# Side-chain swaps in a minibinder against an XkdN-like protein

The target is an XkdN-like protein, or possibly one domain of it.

Target sequence: MDMKSFLKQNVRKPEEEKVIATKRVLKENGEPEEWIIKAITNTTDDRLRKNNTKTVNRGKGVYVPELDTTAYLKDLVVNSVVYPDLENKEAQDSWNVMGAGQLLDCLLLPGEYNALVEKVQKINGWDISLPDLVDEAKN

The site combines a helical surface with a neighboring loop, and the binder is a 78-residue helical miniprotein.

Starting binder: MFSRRFRRFLLRVYRYFKKVGIPYQDFLVVKKQLMMDVRDAGLEGDEDAADETYLKMFRKYLKRLKKKYPKVRRKLRR

A model of the two together, with the target as the first chain:
Amino acid sequence: MDMKSFLKQNVRKPEEEKVIATKRVLKENGEPEEWIIKAITNTTDDRLRKNNTKTVNRGKGVYVPELDTTAYLKDLVVNSVVYPDLENKEAQDSWNVMGAGQLLDCLLLPGEYNALVEKVQKINGWDISLPDLVDEAKN
Amino acid sequence: MFSRRFRRFLLRVYRYFKKVGIPYQDFLVVKKQLMMDVRDAGLEGDEDAADETYLKMFRKYLKRLKKKYPKVRRKLRR
Repeated sequence: MDMKSFLKQNVRKPEEEKVIATKRVLKENGEPEEWIIKAITNTTDDRLRKNNTKTVNRGKGVYVPELDTTAYLKDLVVNSVVYPDLENKEAQDSWNVMGAGQLLDCLLLPGEYNALVEKVQKINGWDISLPDLVDEAKN
Repeated sequence: MFSRRFRRFLLRVYRYFKKVGIPYQDFLVVKKQLMMDVRDAGLEGDEDAADETYLKMFRKYLKRLKKKYPKVRRKLRR
């Protein structure tokens, strides 16, 4: 039995993808900055879901786990963005925020953020986008 | 590649969430979860899978969302 294909050194590294998350952040030449995103591991995704799941009281002493979807998606994006470095202290200080998630909120409009979430889901293999679904329905 | 029927089902889920006021970010999570469920069930690309199969998968997520948004009462129509 030959397991050579499954050895780490013989498996292709996860792809990085360049995206324009916003046209409001420009290079020195005036063109929009190109953000770099990457796929995450299943272990990382499991941790993100676990870290953003809380127990809530639904009445009559019934407690259920509930995923905080807003927090989870933000953590997913933060962990997928390679460039810019959202942990950069100078950038966070210039916006008077603390943490990568708050910096992301400052940099992106709500529609831009939602589009970035979809691109991050796509690179991780969750590759059905709402614009595609709408286009398909217009047949 | 996901089937045409499944892709249409996802659009129905989106339209339902929009109508009942469930936030778009919840749709993005449920979309991911349904894609994983379909793939894990071996139904990716299965053009013969019935909408009832997708509804059964979706019901567990909807049950959780109705607890999170208790004012949601409308059912997803076939």

The target's helices supply R49, T69, Y72, L73, E118 and Q121, while its loop carries W126 and I128. Binder helix 1 lies along target I128 and L133, and helix 2 reaches from the helical surface to the loop. Every structure and binding outcome here comes from computation, and none has been measured. Each trial starts from the parent sequence, meaning the best design so far, and swaps always name binder residues.

## Trial 1: R7->K, L11->G, D26->K

Binder R7 rests against target I128 and L133 and forms a salt bridge with E136. Binder L11 touches target L133 and V134, and binder D26 hydrogen-bonds to target T69.

The predicted effect on binding is negative, so the parent sequence stays. No reliable bound arrangement emerges. Glycine may remove packing and loosen helix 1, but the three swaps cannot be separated.

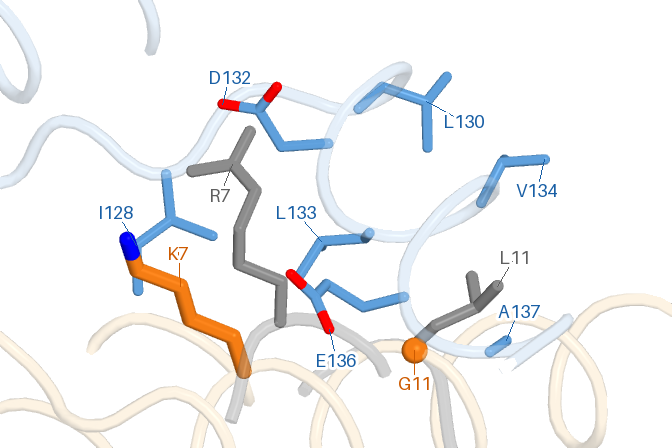
R7->K and L11->G near target I128, L133, V134 and E136, with old side chains gray, new ones orange and target residues blue. Each close-up shows one of several predicted models, with close polar atoms joined by dashes; some don't hold up in repeat predictions, and the text doesn't count them.

## Trial 2: K32->F

On helix 2, K32 pairs with target D45 and touches W126, but sits near the target's positively charged R49.

With K32->F in place, predicted binding rises, and this becomes the parent sequence. The ring contacts target T69, Y72, L73, Q121 and W126. Binder M36 and R39 gain contacts, while binder Q25, D26 and L28 lose some. This largely nonpolar pocket probably suits a ring better than a charge.

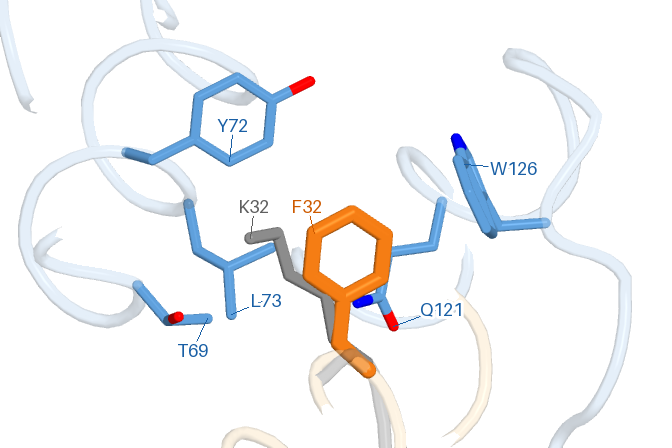
K32->F among target Y72, L73 and W126, with the old binder laid onto the new pose.

## Trial 3: Q25->Y

Q25, early in helix 2, only grazes target Y113 and N114.

Taken alone, the Q25->Y variant is predicted to bind about as tightly as the parent sequence, which is retained. Tyrosine settles against both target residues, so added contact need not bring a gain.

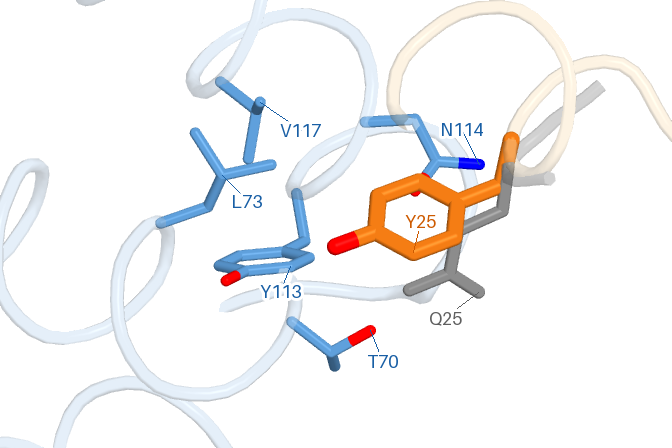
Q25->Y beside target Y113 and N114.

## Trial 4: R15->L, K31->R, M36->I, L62->Q

On helix 2, K31 hydrogen-bonds to target Q121 and the I128 backbone, and M36 touches target L67 and W126. Binder R15 brushes target A137, and binder L62 has no lasting contact.

Set against the parent sequence, the variant has superior predicted binding, and all four swaps carry forward. I36 adds target Y72, R31 keeps both hydrogen bonds, and binder F32 reaches target L76. Neither L15 nor Q62 engages the target consistently. A snugger fit from isoleucine is plausible, though no swap earns individual credit.

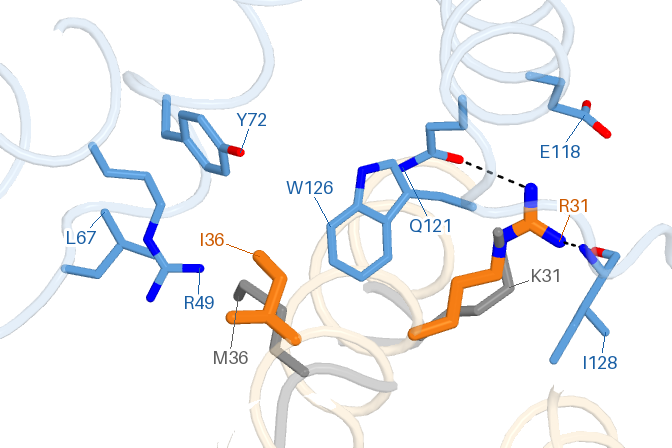
M36->I and K31->R with target L67, Y72, Q121, W126 and I128.

## Trial 5: R31->D, F32->Y, Q33->W

These are consecutive helix 2 residues: R31 bonds to target Q121 and I128, F32 fills the pocket, and Q33 leans on target T69.

The variant is one to drop, with far worse predicted binding and no dependable placement on the target. Aspartate cannot donate arginine's hydrogen bonds, tyrosine may bury a hydroxyl, and tryptophan may crowd the surface. Any of these could contribute.

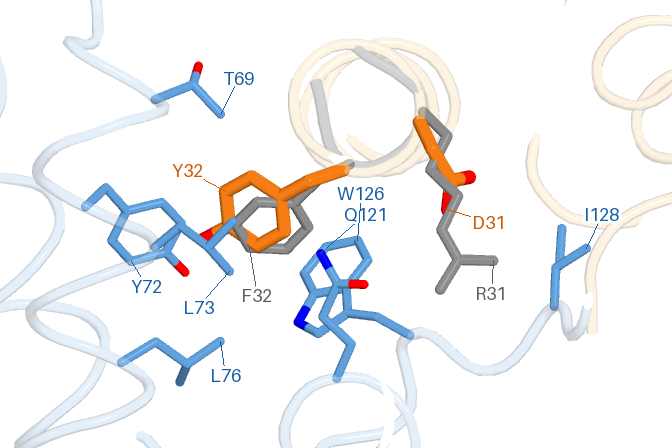
F32->Y and R31->D laid onto the earlier design's pose, near target Y72, L76, Q121 and W126.

## Trial 6: I36->K

Binder I36 nestles against target L67, Y72 and W126.

The effect of I36->K on predicted binding is strongly negative, and the swap is discarded. Lysine keeps target W126 but trades the other two for R49, and the salt bridge from binder D40 to target R49 disappears. Lost nonpolar packing and repulsion between positive charges are the likely causes.

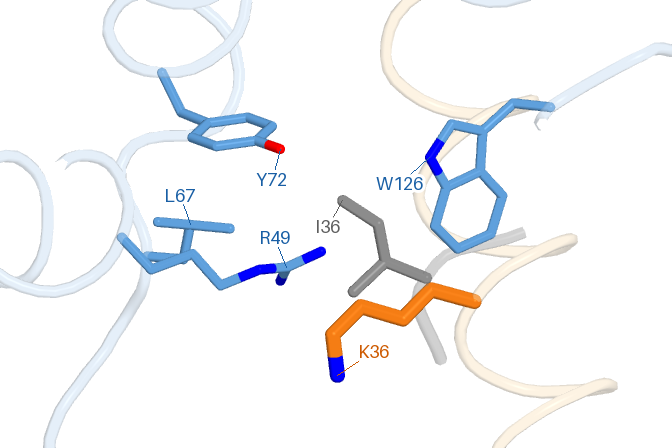
I36->K near target R49, L67, Y72 and W126.

## Trial 7: L15->R, V29->T, R31->K

L15 on helix 1 has no regular target partner. On helix 2, V29 touches target T69, and R31 bonds to target Q121 and the I128 backbone.

With these swaps in place, modelled binding stays about level, and the parent sequence is unchanged. R15 skims target A137, T29 loses steady contact, and K31 keeps only the backbone bond. Binder Y24 and L28 also let go of target E118. The contacts do not explain why these losses cost so little.

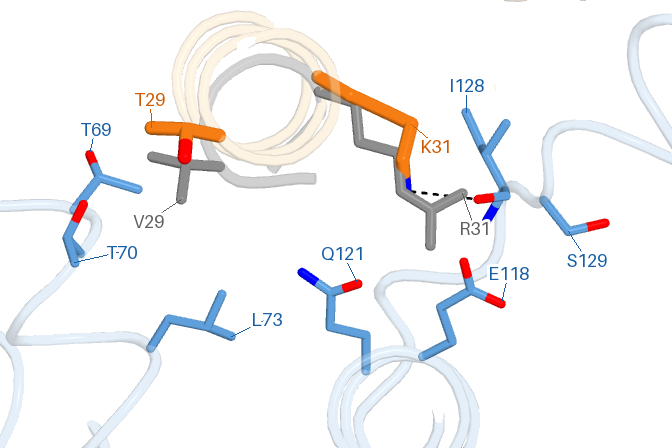
R31->K and V29->T with target T69, E118, Q121 and I128.

## Trial 8: D40->Y

D40, further along helix 2, forms a salt bridge with target R49.

Taken alone, the D40->Y variant is expected to bind far less tightly than the parent sequence, so aspartate stays. Tyrosine still hydrogen-bonds to target R49 and lies against it, while binder Y24 and V29 lose packing. A neutral ring apparently cannot replace the complementary negative charge.

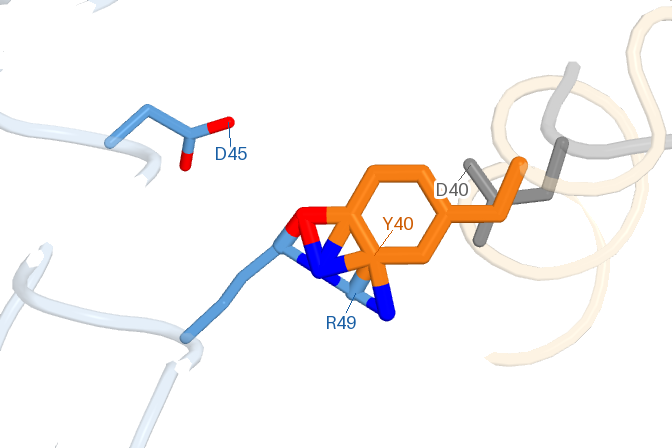
D40->Y beside target D45 and R49.

## Trial 9: F32->L

Binder F32 contacts target T69, Y72, L73, L76 and W126.

Compared with the parent sequence, the F32->L variant has inferior predicted binding and is set aside. Leucine keeps those partners except L76, and binder I36 loses target Y72. Nonpolar character alone seems insufficient: the larger, flat ring probably fills the pocket more fully.

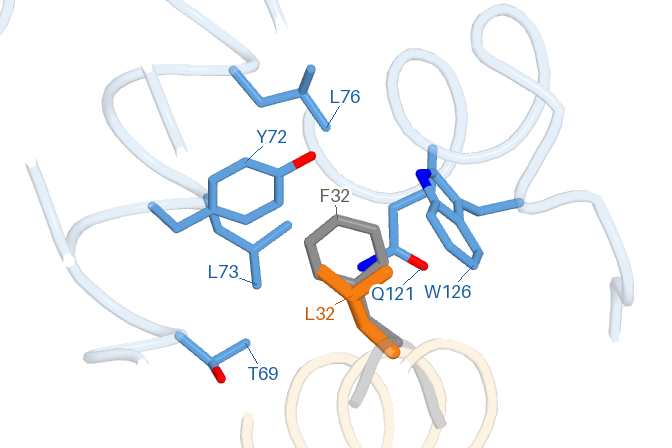
F32->L among target Y72, L73, L76 and W126.

## Trial 10: F6->Y

F6 on helix 1 sits against target I128.

The F6->Y variant is dropped, since it is predicted to bind worse. Tyrosine still meets target I128, but binder F2 loses target W126. The added hydroxyl may be awkward in this nonpolar cluster, where it could give up water without gaining a partner.

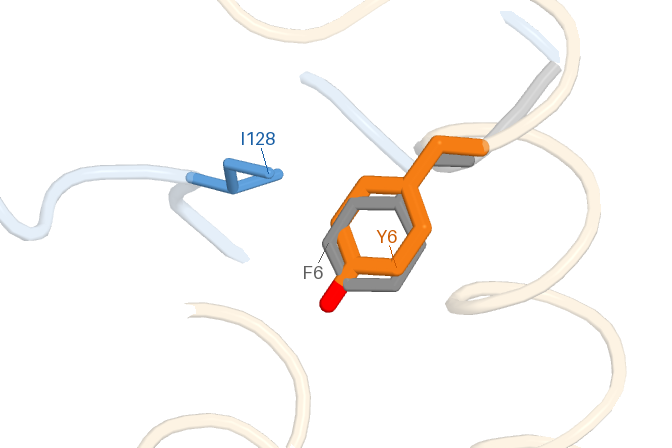
F6->Y next to target I128.

## Trial 11: L11->I, M35->Q, I36->V

On helix 1, L11 touches target L133, V134 and A137. On helix 2, M35 spans target W126 and I128, and I36 meets target L67, Y72 and W126.

The combined effect on computed binding is negative, so none carries forward. I11 now touches target L133 and E136, while Q35 and V36 retain only target W126. A more polar residue at 35 and a smaller one at 36 probably thin the packing, though their shares are unknown.

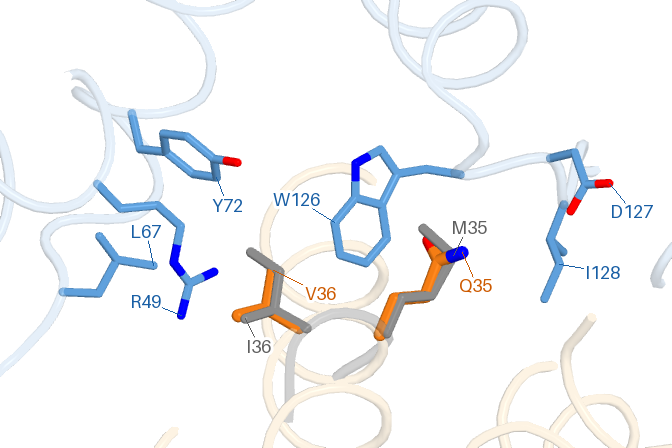
I36->V and M35->Q with target L67, Y72, W126 and I128.

## Trial 12: L10->W, F32->L, R64->K

Binder L10 touches target I128, and binder F32 occupies the pocket. R64 on helix 3 pairs with target E66 while lying near target R58.

With these swaps in place, predicted binding falls steeply, and the parent sequence stands. W10 keeps target I128, K64 keeps target E66, and L32 again misses target L76. Binder F2 and R7 lose contacts with the target loop. The fall exceeds that for F32->L alone, perhaps because bulky tryptophan disturbs helix 1.

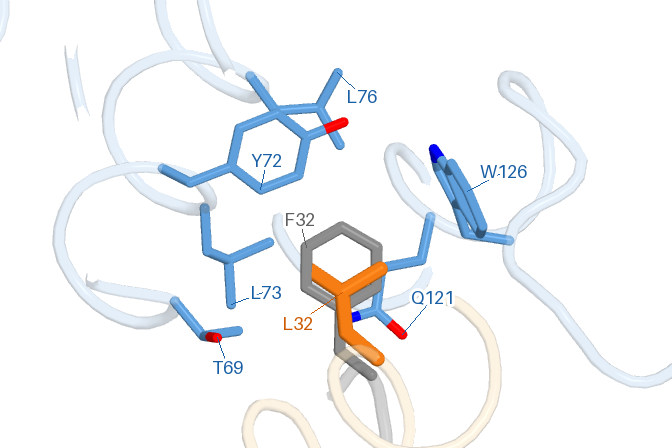
F32->L with target T69, Y72, L73, L76 and W126.

## Trial 13: R64->F

Binder R64 faces mixed charges, with a salt bridge to target E66 and the positive target R58 nearby.

Taken alone, the R64->F variant is predicted to bind more tightly, and it becomes the parent sequence. Phenylalanine makes no persistent target contact, and binder F2 loses target W126, so new packing does not explain the gain. Relief of charge repulsion is one possibility.

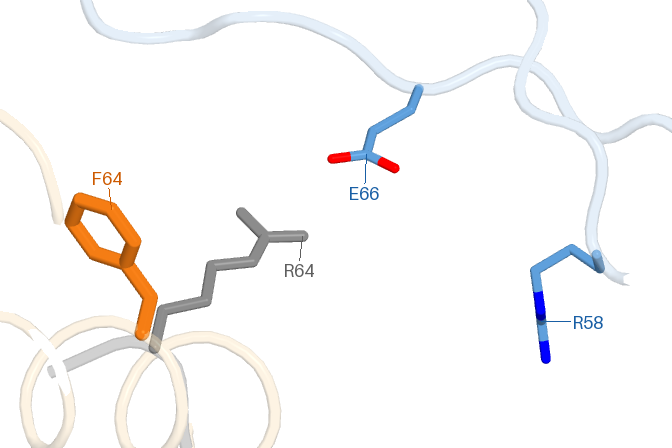
R64->F near target R58 and E66.

## Trial 14: M1->Q, R8->Y, Q25->K

The binder's terminal M1 has no stable contact. R8 on helix 1 hydrogen-bonds to the backbone of target E136, and Q25 on helix 2 now rests on target N114.

Set against the parent sequence, this variant shows superior modelled binding and replaces it. Y8 lies against target P131 and E136, K25 just brushes target N114, and Q1 remains unengaged. Binder Y24 gains target N114, while binder R7 loses its salt bridge. Aromatic rings often pack well on proline, which may help here, but that swap is not tested alone.

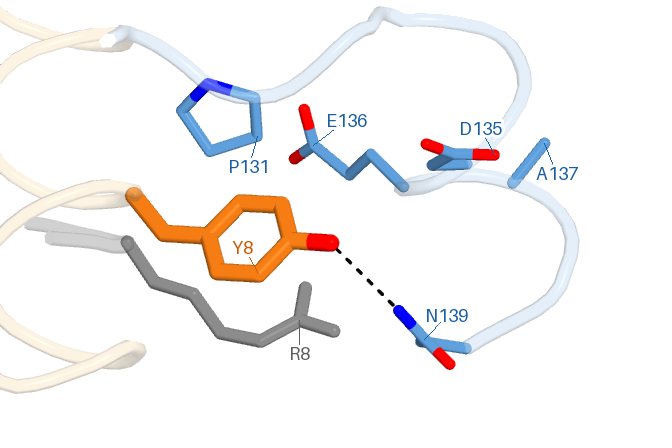
R8->Y beside target P131 and E136.

## Trial 15: V29->E

V29 on helix 2 touches target T69.

The V29->E variant is another to drop: predicted binding is far worse, and its position on the target is uncertain. Threonine is tolerated here in trial 7 despite losing that contact, so glutamate's charge or length is the likelier problem.

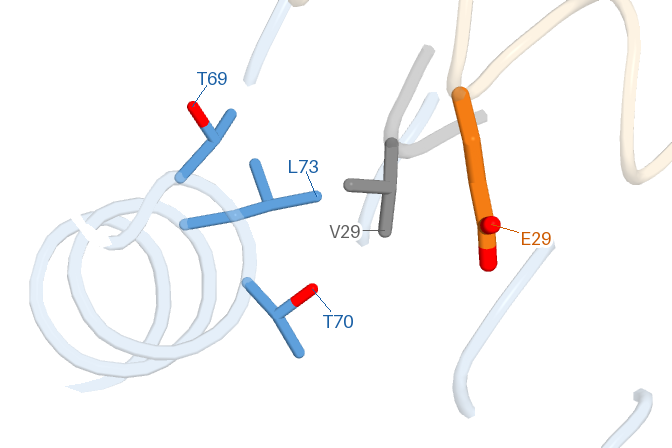
V29->E near target T69, T70 and L73.

## Trial 16: K25->E, V29->Y, R31->S, I36->L

Along helix 2, K25 grazes target N114, V29 meets target T69, and R31 bonds to target Q121 and touches I128. Binder I36 contacts target L67, Y72 and W126.

The predicted effect on binding is strongly negative, and the parent sequence stays. There is no trustworthy pose from which to read contacts. Serine may be too short to reach target Q121, or the new shapes at 29 and 36 may fit poorly.

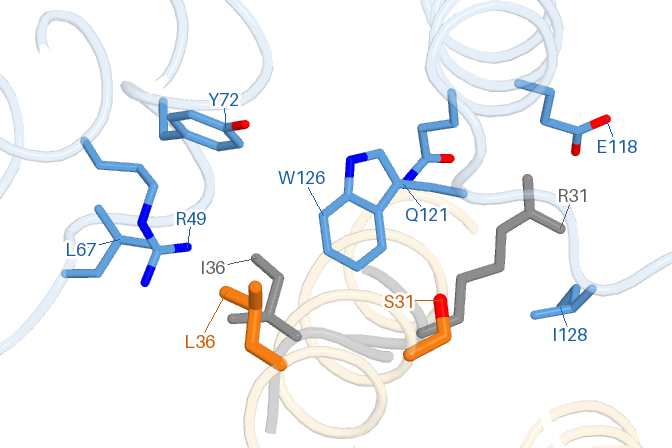
I36->L and R31->S with target L67, Y72, Q121, W126 and I128.

## The resulting design

The best design overall comes from trial 14. It carries M1->Q, R8->Y, R15->L, Q25->K, K31->R, K32->F, M36->I, L62->Q and R64->F. It is predicted to bind far better than the start, with a confidently modelled interface.

Final binder: QFSRRFRYFLLRVYLYFKKVGIPYKDFLVVRFQLMIDVRDAGLEGDEDAADETYLKMFRKYQKFLKKKYPKVRRKLRR

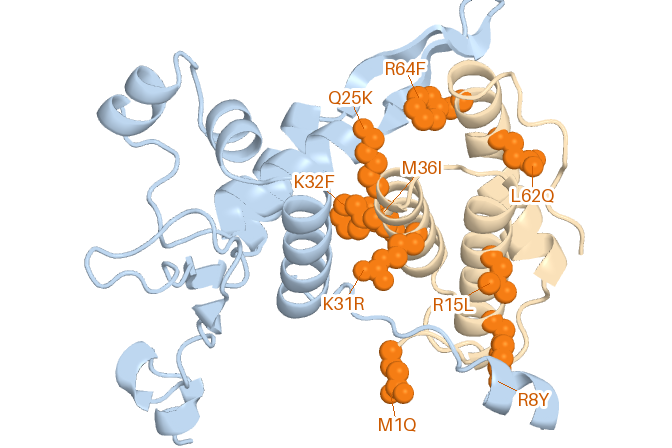
The whole final complex, with the target pale blue, the binder pale orange and side chains that differ from the start as orange spheres.

## What this target wants from a binder

The predictions favor a nonpolar core on binder helix 2. Phenylalanine at 32 fits among target Y72, L73, L76 and W126 and outperforms both lysine and leucine. Binder I36 and M35 extend that core toward target L67 and I128. On the binder's N-terminal stretch, F2, F6 and L10 gather around target I128, while Y8 and L11 cover target P131. Support for those last two comes only from combined swaps.

Around the core, the predictions favor matched polar groups: a negative charge at binder 40 facing target R49, and a long hydrogen-bond donor, arginine or lysine, at binder 31 near target Q121 and I128. At binder 64, they prefer uncharged phenylalanine to arginine.

The clearest things to avoid in the binder are lysine at 36, glutamate at 29, and tyrosine at 40 or 6. Extra contact is no guarantee either, as tyrosine at 25 shows. What seems to matter is whether a side chain's size and charge suit the patch it faces.